# Nanobody design against a Saccharopolyspora zinc finger protein

The target is a zinc finger protein from Saccharopolyspora.

Target sequence: MFIRSAGPVAYWRPAQGERHALSPEQRPYPGQAREALCGLRLTVTEPTDCDWFAETCSDCLVRAKALRDAREQA

Starting nanobody, numbered sequentially: QVQLQESGGGLVQPGGSLRLSCAASGRTISDAILSWFRQAPGKEREFVAVARLSDGSTFYADSVQGRFTVSRDDAKNTVYLQMNSLKPEDTAVYYCAIVYFEEDDFPEKYWGQGTQVTVSS

Predicted structure:
């Protein structure tokens, strides 16, 4: 089975000084253990407003853009 | 796409005041988070203040708490940083930046080009 509906390609969350992409199958919540698209294991936090200005993880960005592009071509 | 332009910087004596402006064009900023950062020569950029523009909540770095205040003029799509009781250590290029944190696919950040503040006797 495949997912055809338009939902998020990824959920972005600040962790360890960078913003990381999480897969969209489950909306992240504080305290949840996740693995970012780049492979980093992280615990989801409740981000502060300034956490959203952290640098974007380059691997996460590449992978999220690839998923968006594949969805648009499909 | 949003363009940000800072203005209002200049040379001021210790104890003086300045008001910086961050004017946005291209998109309303009413649902953005806006932050002020500063960078002194040879140092890393540091956080100064942040405002969640949807509800007006603010947070300040300890070094400026009580001296700096964020405000806004929605008609001009502009945010201000009022800087009072300025000290030589406040000397830096000041940048405004915004993010629209509700974008689940790819959060975009927009930066202004900076305005110089120099506090010197």

All structures here were generated by computer, and every effect on binding was predicted from them rather than measured.

## CDR3 near target P8, W12 and R19

The first design carried D104W, replacing a CDR3 aspartate that only grazed target P8 and A10. Its predicted effect on binding was probably a wash, and the starting nanobody remained the running best. The tryptophan lay against target P8 and Y11, while binder D105 lost its packing and hydrogen bond with target V9. The gain and loss may have cancelled.

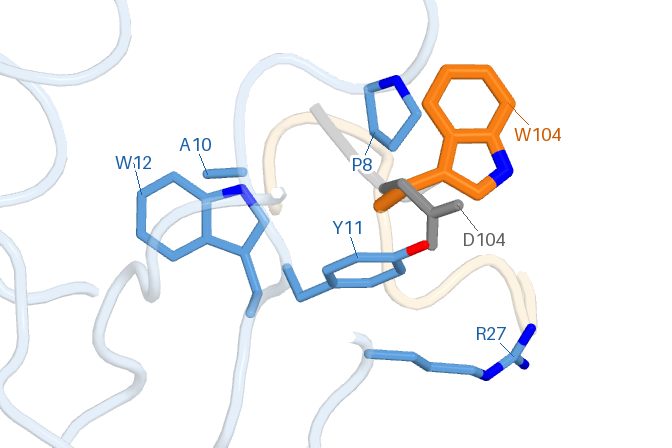
D104W near target P8, A10, Y11, W12 and R27, with the old side chain gray, the new one orange and target residues blue. Dashes in these pictures mark polar contacts in a single prediction; some don't hold up in repeat predictions, and the text doesn't count them.

F106Y added a hydroxyl to a CDR3 ring that rested against target L61 and K65. It made predicted binding much stronger and became the running best. The tyrosine contacted target W12, T56 and L61 and hydrogen-bonded to R19 and T56. Binder P107 also gained contact with target W52, although binder D105 lost its bond to the V9 backbone. Tyrosine probably suits this site because its ring covers nonpolar surface while its hydroxyl reaches polar partners.

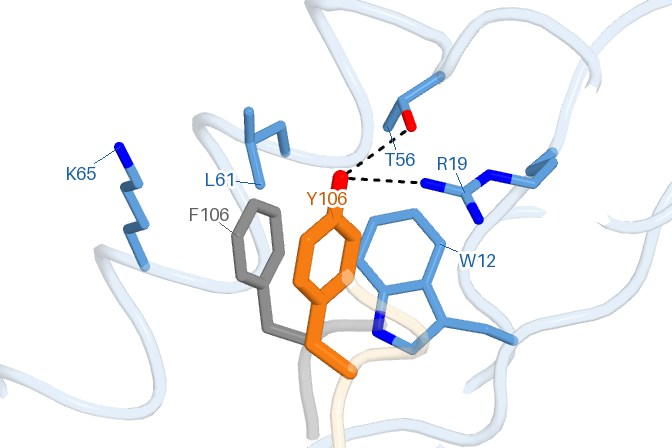
F106Y with target W12, R19, T56, L61 and K65.

Y106R exchanged that tyrosine, with its ring contacts and two hydrogen bonds, for a flexible, positively charged side chain. The modelled interface was plausibly less stable, and the tyrosine stayed. Arginine kept only the contact with target W12 and came close to target R68. Lost bonds and charge repulsion likely outweighed any relief from binder K109 no longer sitting near target R19.

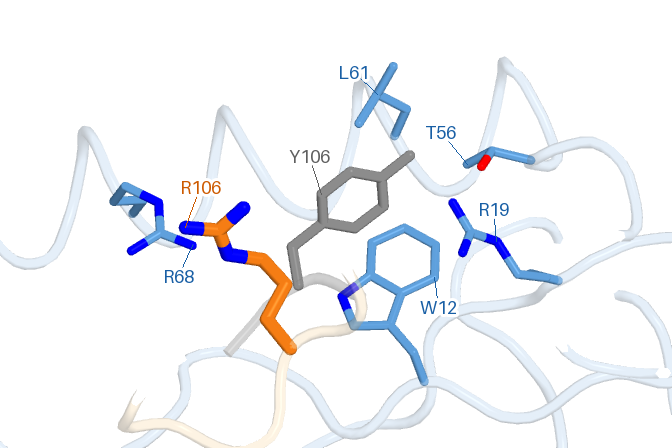
Y106R with target W12, R19, T56, L61 and R68.

I33F/Y106F/K109H changed three contact residues. In CDR1, I33 touched target D49, W52 and F53. In CDR3, Y106 bonded to target R19 and T56, and K109 lay against R19 and F53 while bonding to the backbone of F53 and A54. The prediction was a probable large impairment, and the design was dropped. No reliable binding geometry emerged. Reversing F106Y presumably contributed, but the other two mutations could not be judged separately.

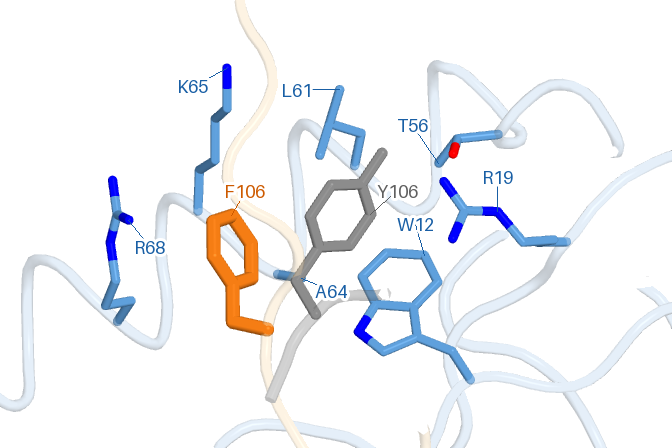
Y106F with target W12, R19, T56, L61, A64, K65 and R68.

P107V replaced the CDR3 proline that touched target W12 and W52 and made a backbone hydrogen bond to R19. It made computed binding much weaker, so proline was retained. Valine preserved the backbone bond and the W52 contact but lost W12, and binder Y106 lost both hydrogen bonds and its packing with target T56. Proline restricts the backbone, which may be what aims the neighbouring tyrosine at its partners.

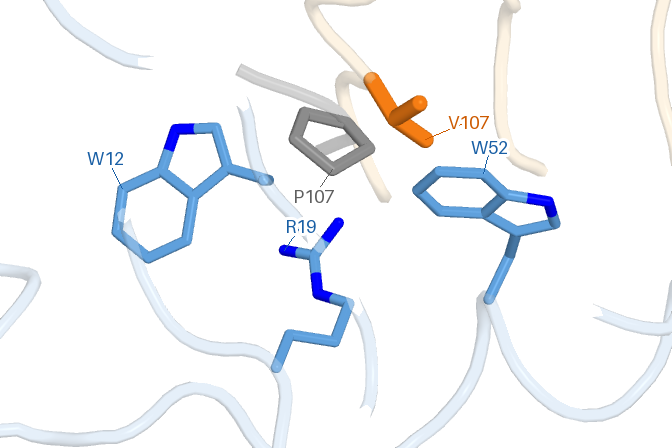
P107V with target W12, R19 and W52.

D104S shortened and neutralized the aspartate, which in the running best lay against target P8. The predicted interface was plausibly less stable, and the mutation was not kept. Serine still touched P8, so the contacts do not explain the decline. Perhaps the position benefits from either charge or bulk, with tryptophan's extra packing having made up for the missing charge.

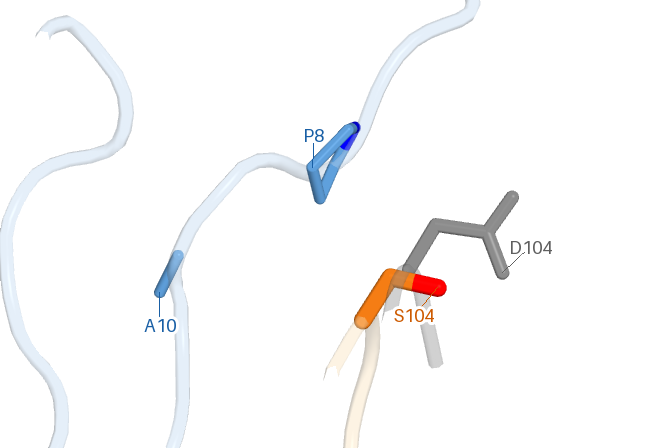
D104S with target P8 and A10.

## The CDRs around target W52 and F53

D31S/D55T/F101P removed aspartates from CDR1 and CDR2, neither in steady contact with the target, and replaced a CDR3 phenylalanine that touched target W52. The prediction was a probable improvement, and all three mutations joined F106Y in the running best. Binder S31 and T55 still made no steady contact, and P101 still touched W52, leaving the gain unexplained by contacts. A stiffer CDR3 or a less negative surface might have helped, but no single mutation can be credited.

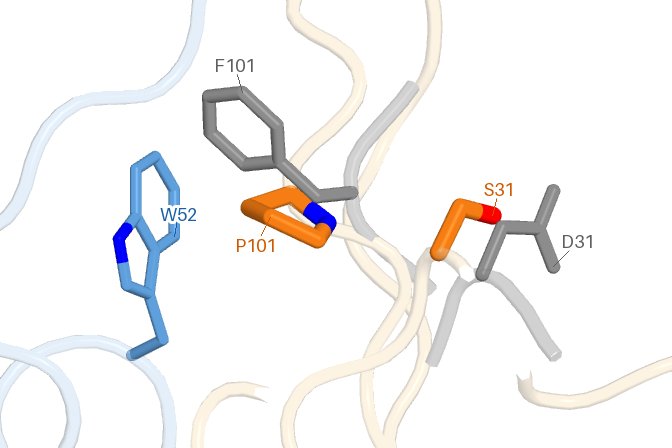
F101P and D31S, with target W52.

V99Y enlarged a CDR3 valine seated against target W52 and F53. It made predicted binding much weaker and was discarded. Tyrosine kept both contacts and added a hydrogen bond to the backbone of target D49. However, binder I33 and P101 lost contact with target W52, and binder V50 with target C50. The larger ring probably wedged apart a snug patch, at a cost one hydrogen bond could not repay.

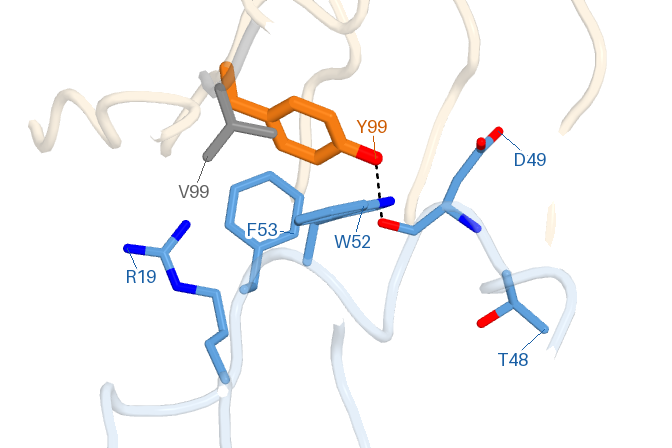
V99Y with target R19, T48, D49, W52 and F53.

## CDR3 from target P8 to the L61 helix

Y106W put a larger ring in place of the tyrosine that touched target W12, T56 and L61 and bonded to R19 and T56. The modelled interface was plausibly much less stable, and the running best stood. Tryptophan contacted target W12, L61, A64 and K65, and binder D104 gained contact with target Y11, but both hydrogen bonds disappeared. Additional nonpolar contact seemed a poor substitute for a well-placed hydroxyl.

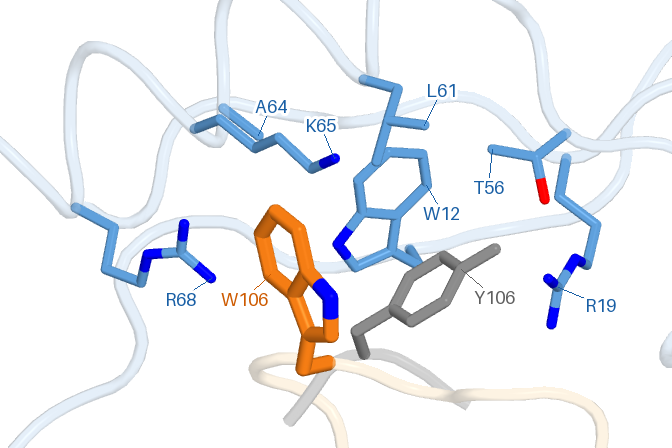
Y106W with target W12, R19, T56, L61, A64, K65 and R68.

P107F introduced an aromatic ring where proline met target W12 and W52 and bonded through its backbone to R19. The predicted result was a probable large impairment, so proline stayed. Phenylalanine kept these interactions and added packing with R19, and binder E102 formed a salt bridge with target R27. Yet binder Y106 lost its W12 contact and both hydrogen bonds. As with valine, the cost seemed to come from disturbing the tyrosine next door.

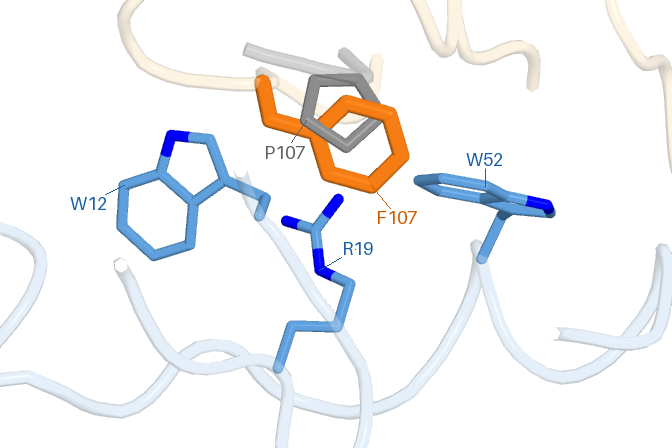
P107F with target W12, R19 and W52.

V99Y/P101W/E103W placed three large aromatics in CDR3. V99 had touched target W52 and F53, P101 had touched W52, and E103 had no steady partner. The combination made computed binding much weaker and was set aside. Binder Y99 kept the valine's contacts, W101 made no steady contact, and W103 reached target G7, P8 and Y11. Binder Y106 shifted toward target R68, losing W12 and both hydrogen bonds. The added bulk probably rearranged the loop, though V99Y alone had already been costly.

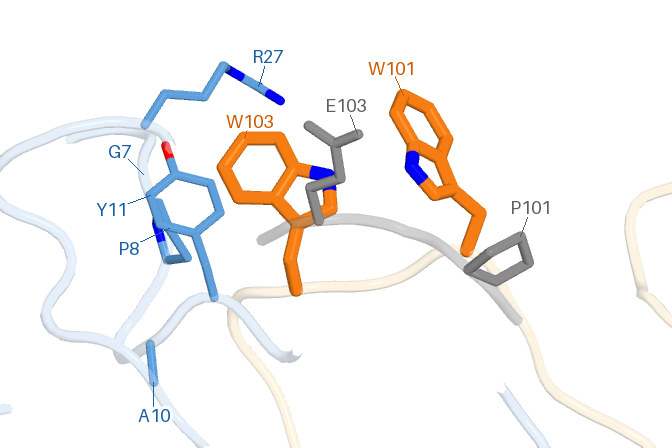
E103W and P101W, with the old binder laid onto the new pose, near target G7, P8, A10, Y11 and R27.

## Contacts with target D49, F53 and T56

I33L swapped isomers at the CDR1 position touching target D49, W52 and F53. The predicted interface was plausibly as stable as before, and the running best kept isoleucine. Leucine made the same three contacts, suggesting that this site accepts either branching pattern in a nonpolar side chain of this size.

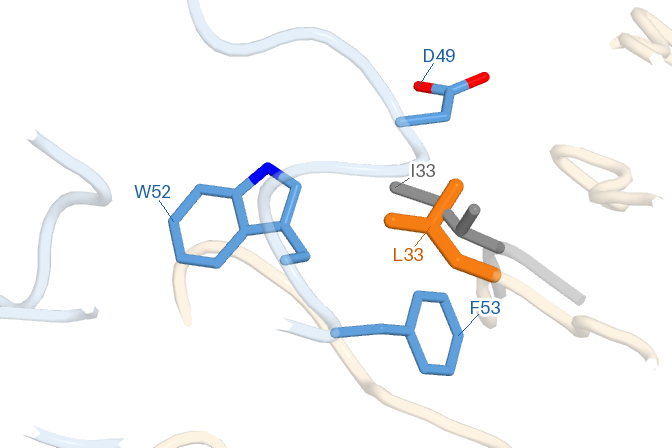
I33L with target D49, W52 and F53.

I33W/E103F/Y106W enlarged the isoleucine beside target D49, W52 and F53, a glutamate without steady contacts, and the tyrosine bonded to target R19 and T56. The prediction was a probable large impairment, and none of the mutations was carried forward. The nanobody could not be placed on the target with confidence. Y106W had been damaging alone and may account for much of this, so the effects of the other two remained uncertain.

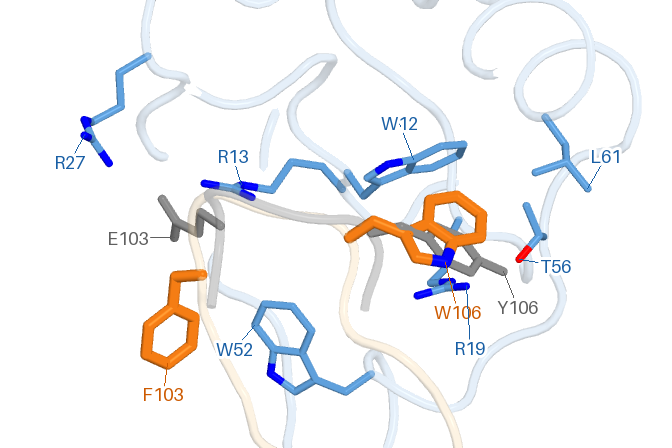
Y106W and E103F with target W12, R13, R19, R27, W52, T56 and L61.

I33Y/R52I/Y106R altered the same isoleucine and tyrosine, along with binder R52 in CDR2, which lay against target D49 and formed a salt bridge with it. It made predicted binding much weaker, leaving the running best unchanged. No dependable arrangement of the complex was found. Isoleucine cannot form that salt bridge, and Y106R had already hurt alone, so polar anchors were probably lost in two places at once.

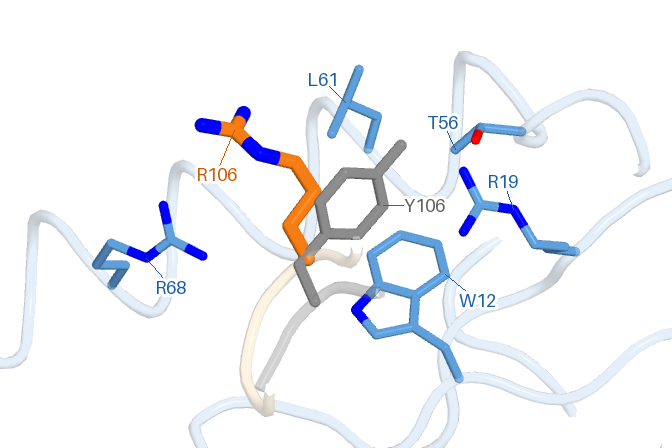
Y106R with target W12, R19, T56, L61 and R68.

A97P/Y106W/K109Q changed three CDR3 residues. A97 touched target F53, Y106 bonded to R19 and T56, and K109 gripped the backbone of F53 and A54 while sitting near the like charge of R19. The modelled interface was plausibly much less stable, and the design was not kept. Binder P97 still touched target F53. Binder Q109 touched it too, bonded to the backbone of target W52 and A54, and removed the charge conflict. Binder W106 contacted target W12, L61 and A64 without the tyrosine's hydrogen bonds, a loss that could have masked any benefit from the other mutations.

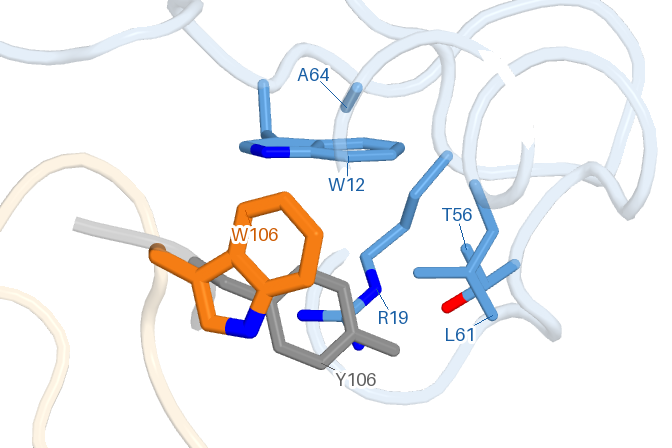
Y106W with target W12, R19, T56, L61 and A64.

L34A/R52W/Y106L replaced a CDR1 leucine that only brushed target F53, the arginine paired with target D49, and the tyrosine bonded to target R19 and T56. The predicted effect was a probable large impairment, and the running best stood. The binding geometry was too uncertain to yield contacts. The new side chains could recreate neither the salt bridge nor the hydroxyl's bonds, a likely cause, although no mutation was isolated.

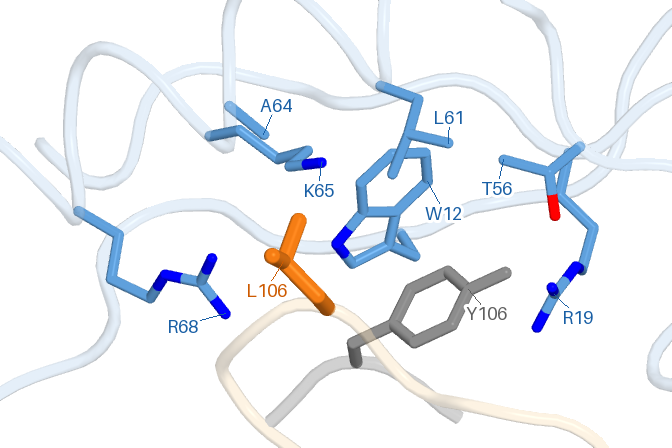
Y106L with target W12, R19, T56, L61, A64, K65 and R68.

## The whole interface

The best design overall carried D31S/D55T/F101P/F106Y. It was predicted to bind much better than the starting nanobody, with moderate confidence in the modelled interface.

Final sequence: QVQLQESGGGLVQPGGSLRLSCAASGRTISSAILSWFRQAPGKEREFVAVARLSTGSTFYADSVQGRFTVSRDDAKNTVYLQMNSLKPEDTAVYYCAIVYPEEDDYPEKYWGQGTQVTVSS

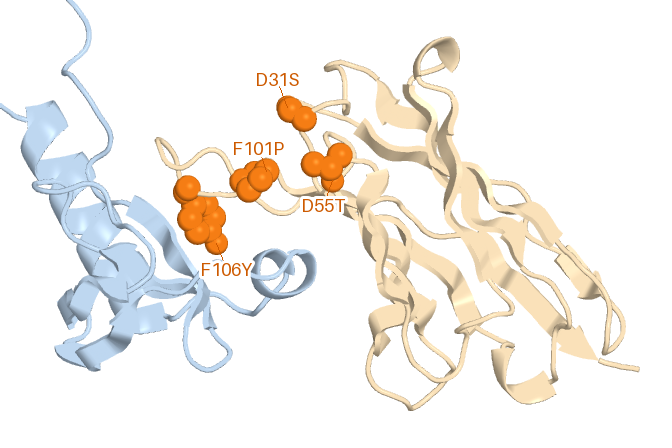
The final complex, with the target pale blue, the binder pale orange and side chains that differ from the start as orange spheres.

The predictions favor tyrosine at binder position 106, with its ring against target W12, T56 and L61 and hydrogen bonds to R19 and T56. Phenylalanine, arginine and tryptophan all did worse there. They also favor proline at 107, apparently to hold that tyrosine in place.

Around the helical target residues D49, C50, W52 and F53, the favored surface is closely fitting and largely nonpolar: isoleucine or leucine at binder 33, valine at 99, and support from binder S35, F37, F47, V50, A97 and P101. Proline at 101 was favored only together with S31 and T55.

Charged binder residues complete the modelled interface. R52 pairs with target D49, D104 pairs with target R27, and K109 bonds to the backbone of target F53 and A54. Position 104 tolerated tryptophan but did worse with serine, while 52 and 109 were never changed alone, so their requirements are less certain.

The predictions argue against aromatic bulk at binder 99 or 107, a positive charge at 106, and new contacts that come at the expense of the tyrosine's hydrogen bonds.